# Side-chain swaps in a minibinder for a Photobacterium orphan protein

The target was an orphan protein from Photobacterium, or possibly one domain of it.

Target sequence: MINQFHINIELQHIYLEVHAERFHYLRNFFESYYCYQHNLVTKKGKMDWEGIFQHAQRSKSARDISNRKQLVREMTLPLPVLTGMLKVLVRDDEASIDNIQCLLDTHLSYVVITREEHLMLKKAGLLERMPATYYQEKSTNFHLASSRFTAVDITF

Starting minibinder: MSVDRFDELMAKGGDPRELLAQAVERQGARIKKTIEIIDDFGAFLAKYGDQLDPDVKKELIEKYKYAVEVAILRIEKNIKTVERIKKKAEAA

The predicted pose of the binder on its target:
């Protein structure tokens, strides 16, 4: 019950943000939404963002690293890509709470990679975008979120 | 209805008075939904707030305050959108 209330609060915050065309706190609302949706919640009822390190799939290079300073909790689809999808919903007058939730449940997820792997994404220009093959209907990478990671040889 | 959507429909021969009426109705519905969200949030805190861990309650109160701030910005944006469309409709 309390998780579902927090899930609804985050959805309502995302709804308000996208319709106000503010995008300052979407990252924070996404993290909170994901945590409550996946029961990553502390004993006191707060979101457990630290719990991502155990919950999320780790890259092969990240599996045995215990020092969290060497790890990054990375969105599977970059924040600007997911934000752009929300902007399309608003543009098309389809940004209902139900449609926002469907979009998040389909596309919002996290993986754990190393800080070095995060730098590889940055150097390839893939911190904030998908590779071109993600958008190409005839590509084997078409709409595969993993294509961003395979493009720089990050394996899971 | 955005200002850009109003301009698009005007270019296709739309009636400016009818389009303005549609814009008022849609922006009004968005304001109503925004107010409902704030009311629902406040009602939850009033009914269940004392059953929450004190730190969770404090966090939810801060989330409520933030939601009110964003709601004000959204309402202001909706009003400005209607005013801009009204000016364009009157100029046509």
């Amino acid at each position: 019950m309390i998780n579902q209330f927090h899930i609804n609060i985050e959805l309502q915050h995302i709804y308000l943000e996208v319709h106000a065309e503010r995008f300052h706190y979407l990252r924070n609302f996404f993290e909170s939404y994901y945590c409550y949706q996946h029961n990553l919640v502390t004993k006191k009822g707060k979101m457990d963002w630290e719990g991502i390190f155990q919950h999320a799939q780790r890259s092969k290079s990240a599996r045995d690293i215990s020092n969290r300073k060497q790890l990054v909790r990375e969105m599977t689809l970059p924040l600007p890509v997911l934000t752009g999808m929300l902007k399309v919903l608003v543009r098309d007058d389809e940004a209902s709470i139900d449609n926002i939730q469907c979009l998040l449940d389909t596309h919002l997820s996290y993986v754990v990679i190393t800080r070095e792997e995060h730098l590889m994404l940055k150097k390839a220009g893939l911190l904030e975008r998908m590779p071109a093959t993600y958008y190409q209907e005839k590509s084997t990478n078409f709409h595969l979120a993993s294509s961003r990671f395979t493009a720089v040889d990050i394996t899971f | 209805m955005s200002v850009d959507r109003f301009d698009e429909l005007m270019a296709k021969g739309g009636d400016p008075r009818e389009l303005l009426a549609q814009a008022v109705e849609r922006q009004g519905a968005r304001i109503k939904k925004t107010i409902e969200i704030i009311d629902d949030f406040g009602a939850f805190l009033a009914k269940y707030g004392d059953q929450l861990d004190p730190d969770v309650k404090k966090e939810l109160i801060e989330k409520y305050k933030y939601a009110v701030e964003v709601a004000i910005l959204r309402i202001e944006k909706n009003i400005k959108t209607v005013e801009r469309i009204k000016k364009k409709a009157e100029a046509a």

Every structure and outcome below, whether a gain, a loss or a tie, was computed rather than measured.

## 1. Lys33→Tyr

The first design swapped Lys33, on the binder's helix 2, for tyrosine. The lysine had rested against the target's Tyr15. The swap was expected to leave the complex about as stable as before.

The new ring kept the Tyr15 contact and reached the target's Ile97, while binder Thr34 lost touch with target Leu16. Gain and loss may have cancelled out. The starting sequence remained the baseline, the design to beat.

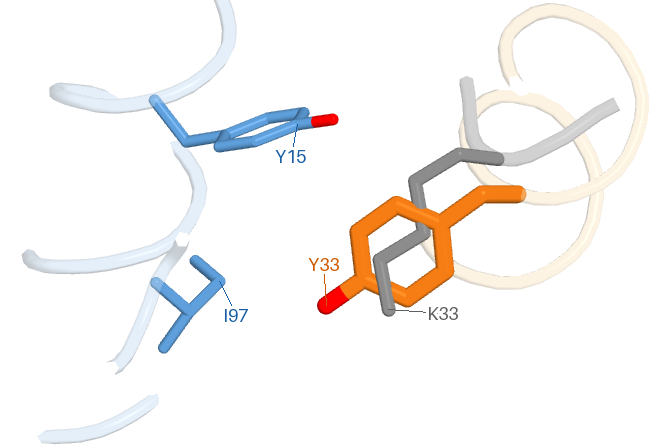
Lys33→Tyr, with the old side chain in gray, the new one in orange, and the target's Tyr15 and Ile97 in blue. Throughout, dashed lines are the polar contacts of just the one model drawn; the description keeps to bonds found in a majority of the models.

## 2. Tyr66→Gln

Tyr66, on the binder's helix 3, hydrogen-bonded to the target's Glu17 and lay against its Tyr25 and Phe29. In the Tyr66→Gln variant, the predicted interaction was preserved.

Glutamine only grazed the target's His13 and Phe29, and the salt bridge from binder Asp55 to target Lys44 disappeared, although binder Val70 picked up target Glu17. These thinner contacts did not explain the tie. The baseline kept its tyrosine.

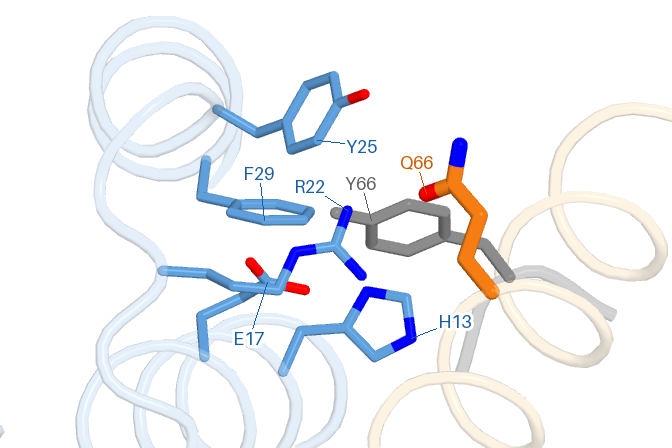
Tyr66→Gln among the target's His13, Glu17, Arg22, Tyr25 and Phe29.

## 3. Arg30→Asn

Arg30, on the binder's helix 2, formed a salt bridge with the target's Asp93. The takeaway for Arg30→Asn: predicted binding improved.

Asparagine gave up the bridge and merely brushed the target's Tyr15, but binder Arg74 now packed against that tyrosine and hydrogen-bonded to it. A smaller residue may have let the neighboring surfaces settle together. This design became the baseline.

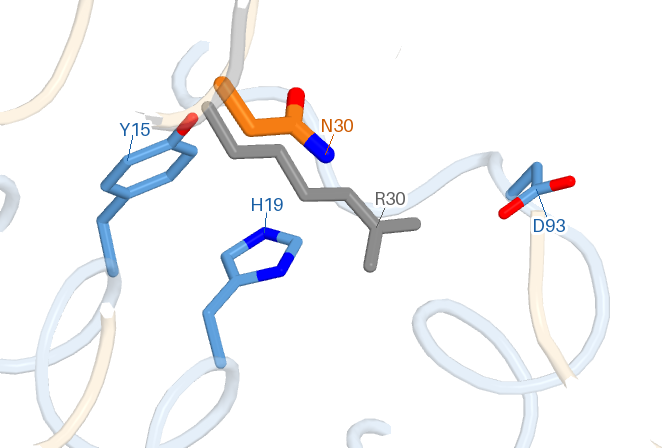
Arg30→Asn with the target's Tyr15, His19 and Asp93.

## 4. Lys77→Val

On helix 3, the binder's Lys77 leaned on the target's Ala20 and Glu21, forming a salt bridge with the latter. Lys77→Val was expected to strengthen the complex.

Valine touched both residues without the charge pair, and binder Ala67 gained a contact with target His13. Exposed salt bridges often contribute little because water competes for both charges, so a compact nonpolar group may have covered this patch at lower cost. Val77 joined Asn30 in the baseline.

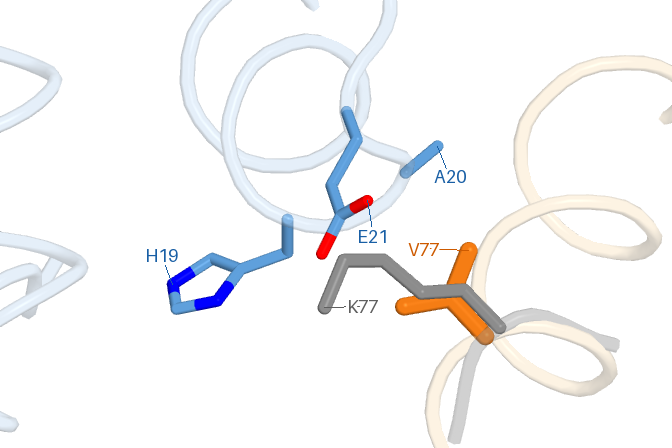
Lys77→Val beside the target's His19, Ala20 and Glu21.

## 5. Asn30→Tyr

In the updated baseline, the binder's Asn30 had no lasting contact with the target. With tyrosine in its place, the modelled interaction was greatly weakened.

Tyr30 hydrogen-bonded to the backbone of target Leu16 and pressed against Leu16 and His19. Meanwhile, the binder's Met1 and Ser2 lost their hydrogen bonds to target Asp93 and Arg91. Since asparagine outperformed both arginine and tyrosine, bulk here probably disturbed the wider fit. Asn30 stayed.

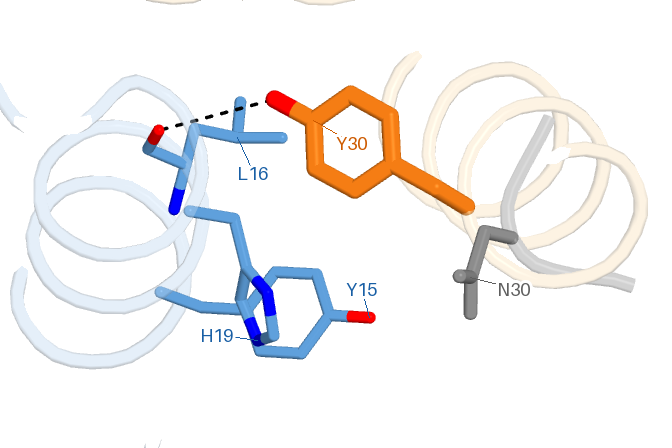
Asn30→Tyr with the target's Tyr15, Leu16 and His19.

## 6. Tyr48→Asn + Leu60→Ala

This design changed the binder's Tyr48, a helix 2 residue with no consistent target partner, and Leu60, which sat on helix 3 against the target's Phe5 and His6. The takeaway for the pair: computed binding deteriorated sharply.

Neither replacement held on to the target, and binder Phe41 also slipped off Phe5. Lost hydrophobic packing was a plausible cause, but the two swaps were not tested separately. Neither was kept.

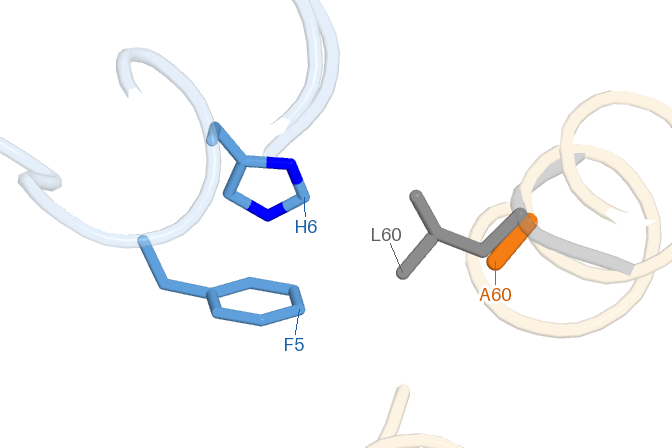
Leu60→Ala opposite the target's Phe5 and His6.

## 7. Phe44→Tyr + Asp53→Ala

The binder's Phe44, on helix 2, touched the target's Phe5, while Asp53, in the following loop, lay against the target's Lys44. Together, Phe44→Tyr + Asp53→Ala were expected to weaken the complex severely.

Tyr44 still met Phe5, but Ala53 hardly reached Lys44, and binder Glu8 came close to the like-charged target Asp92. The added hydroxyl, the removal of an acid beside a lysine, or both could have been responsible. The baseline stood.

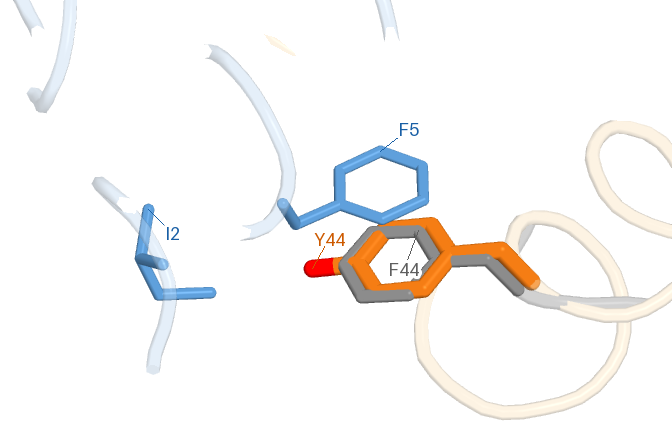
Phe44→Tyr near the target's Ile2 and Phe5.

## 8. Met1→Glu

At the binder's N-terminus, Met1 made a backbone hydrogen bond to the target's Asp93. In the Met1→Glu variant, the predicted interaction was much weaker.

Glu1 only skimmed the target's Glu21 and Arg91, and neighboring binder Ser2 lost its hydrogen bond to Arg91. A negative charge near Asp93 may have pushed the terminus out of position. Methionine was retained.

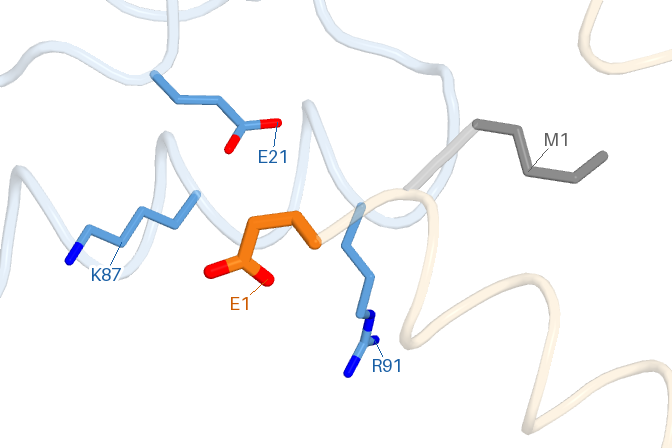
Met1→Glu, with the old binder overlaid on the new pose, beside the target's Glu21, Lys87 and Arg91.

## 9. Ser2→Glu

Next along that loop, the binder's Ser2 hydrogen-bonded to the backbone of target Arg91 and used its own backbone to bond with target Asp93. The takeaway for Ser2→Glu: modelled binding fell steeply.

Glutamate found no stable partner. Binder Met1 also let go of Asp93 and moved against the target's Lys87 and Val90. A carboxylate cannot donate a hydrogen bond as serine's hydroxyl does, and repulsion from Asp93 probably added to the cost. The swap was dropped.

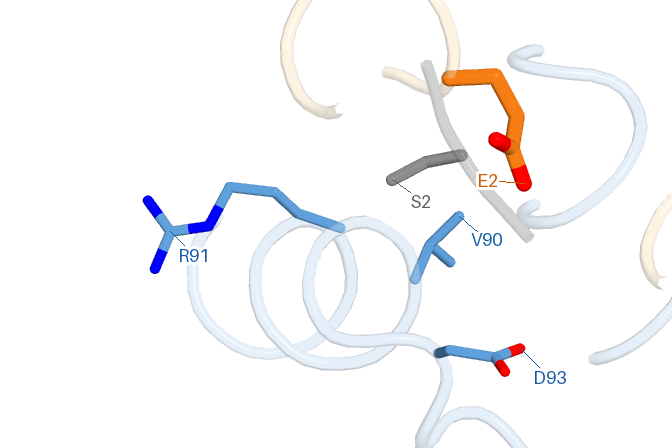
Ser2→Glu with the target's Val90, Arg91 and Asp93.

## 10. Ala67→Ser

The methyl group of Ala67, on the binder's helix 3, sat against the target's His13. Ala67→Ser was expected to weaken the complex.

Serine made a hydrogen bond to His13, but the binder's Phe41 and Tyr66 both lost contact with that histidine. The new bond apparently did not repay the lost aromatic packing, and alanine stayed.

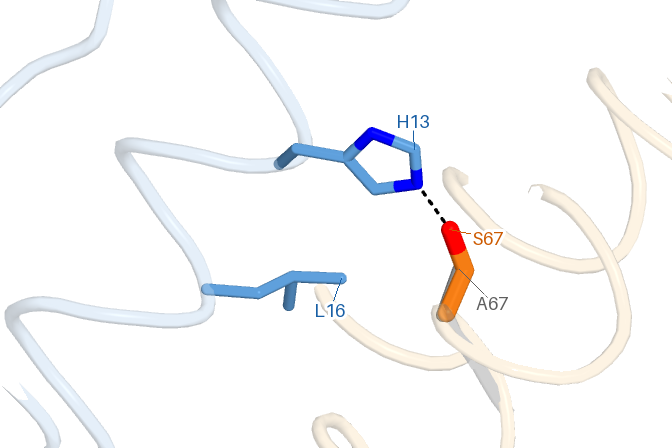
Ala67→Ser next to the target's His13 and Leu16.

## 11. Phe44→Tyr

This design repeated Phe44→Tyr alone, changing the binder ring that rested on the target's Phe5. In this variant, the computed interaction was weakened.

Tyrosine still touched Phe5 and no other contact changed, so the contacts offered no explanation. The loss was smaller than in design 7, suggesting that Asp53→Ala had done additional harm there. The baseline was unchanged.

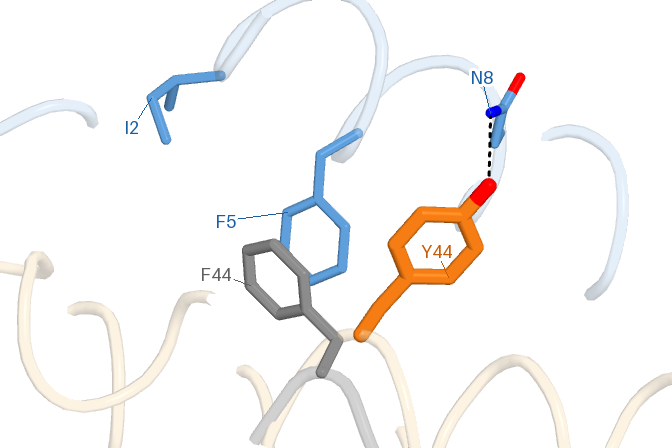
Phe44→Tyr with the target's Ile2, Phe5 and Asn8.

## 12. Lys33→Arg + Leu73→Phe

The binder's Lys33 lay along the target's Tyr15, and Leu73, on helix 3, met the target's Arg22. The takeaway for Lys33→Arg + Leu73→Phe: predicted binding deteriorated badly.

Both replacements kept those partners, and Phe73 added target Ala20. Farther away, binder Ser2 lost its bond to target Arg91, while binder Phe41 and Tyr66 parted from target Phe5 and His13, respectively. The larger side chains may have shifted the binder, though neither could be singled out. Both were discarded.

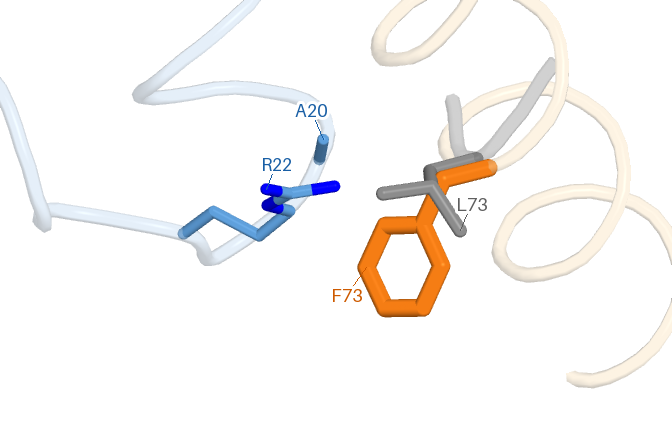
Leu73→Phe beside the target's Ala20 and Arg22.

## 13. Arg5→Asn + Phe44→Glu

Arg5, on the binder's helix 1, touched the target's Asp93, and binder Phe44 again started against target Phe5. Arg5→Asn + Phe44→Glu was expected to make the complex less stable.

Asn5 fell out of contact. Glu44 stayed on Phe5, which gained binder Tyr48 as a neighbor but lost binder Phe41. Removing a positive charge near Asp93 or placing a negative one against a nonpolar ring could each have hurt. Neither swap was carried forward.

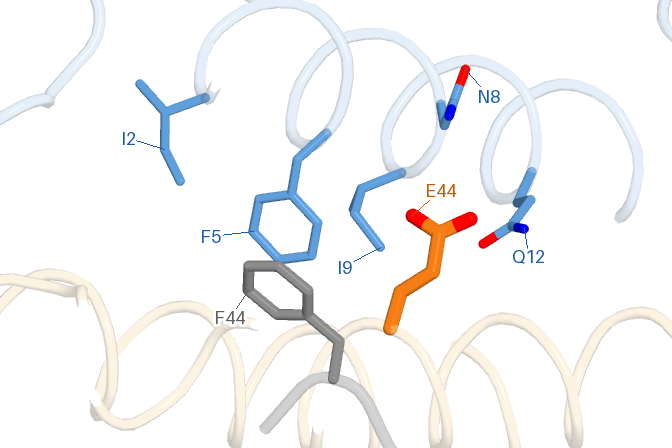
Phe44→Glu among the target's Ile2, Phe5, Asn8, Ile9 and Gln12.

## 14. Phe44→Gln + Arg74→Ala

Here binder Phe44, the partner of target Phe5, changed along with Arg74 on helix 3. The arginine hydrogen-bonded to the target's Tyr15 and lay across Tyr15, His19 and Ala20. In the double variant, the predicted interaction was greatly strengthened.

Gln44 kept the Phe5 contact, and Ala74 kept His19 and Ala20 while releasing Tyr15. Binder Asp40 gained a hydrogen bond to target Gln12, binder Glu59 formed a salt bridge with target Lys46, and binder Tyr48 replaced Phe41 against Phe5. The helices may have settled into a better fit, but the credit belonged to the pair. Both swaps entered the baseline.

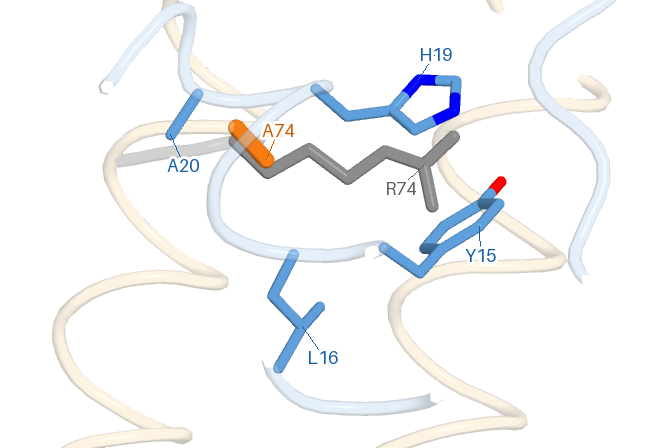
Arg74→Ala with the target's Tyr15, Leu16, His19 and Ala20.

## 15. Gln44→Asn

This swap shortened the binder's Gln44, which rested on the target's Phe5, by one methylene group. The takeaway for Gln44→Asn: computed binding held steady.

Asparagine still reached Phe5, while binder Leu60 and Tyr66 gained contacts with target Ile9 and His13, respectively. Either neutral amide seemed to fit in this setting, and the baseline kept Gln44.

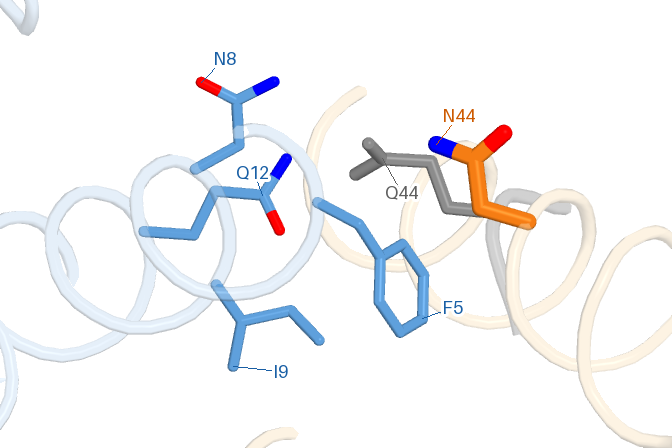
Gln44→Asn near the target's Phe5, Asn8, Ile9 and Gln12.

## The final design

Design 14 was the best overall, carrying Arg30→Asn + Phe44→Gln + Arg74→Ala + Lys77→Val. Its predicted binding was far better than that of the starting minibinder, and its interface was modelled with confidence.

Final sequence: MSVDRFDELMAKGGDPRELLAQAVERQGANIKKTIEIIDDFGAQLAKYGDQLDPDVKKELIEKYKYAVEVAILAIEVNIKTVERIKKKAEAA

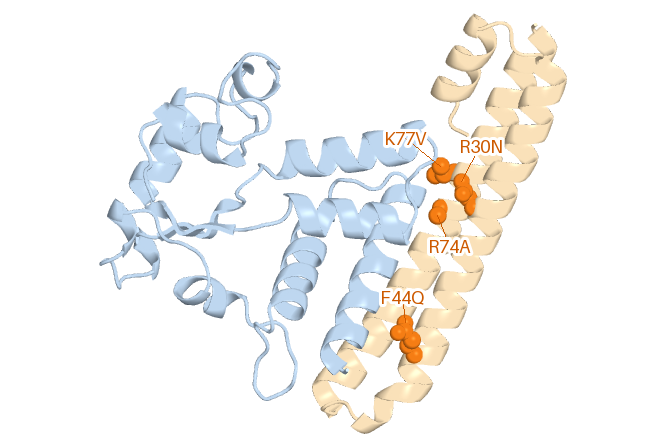
The final complex, with the target in pale blue, the binder in pale orange, and side chains that differ from the start as orange spheres.

## What this target wants from a binder

The predictions favored a largely nonpolar core on binder helices 2 and 3. Ile37, Phe41 and Val70 covered the target helix from Ile9 to Glu17, while binder Tyr48, Leu52 and Leu60 gathered around target Phe5. Polar links bordered this core, joining binder Arg26, Asp40, Glu59 and Lys63 to target Asp93, Gln12, Lys46 and Glu10, respectively, though none of these was swapped.

Compact side chains were preferred at several binder positions: asparagine at 30, alanine at 67 and valine at 77. A neutral amide at 44 did well in combination with alanine at 74. The predictions also favored keeping binder Met1 and Ser2 against target Asp93 and Arg91, and probably binder Asp53 beside target Lys44.

They argued against glutamate at binder positions 1 and 2, bulk at 30, tyrosine at 44 and serine at 67. Shrinking 48 and 60 together, enlarging 33 and 73 together, and pairing Asn5 with Glu44 were also disfavored. An extra hydrogen bond or salt bridge was no guarantee of better predicted binding, so judge each one by what happens to the rest of the interface.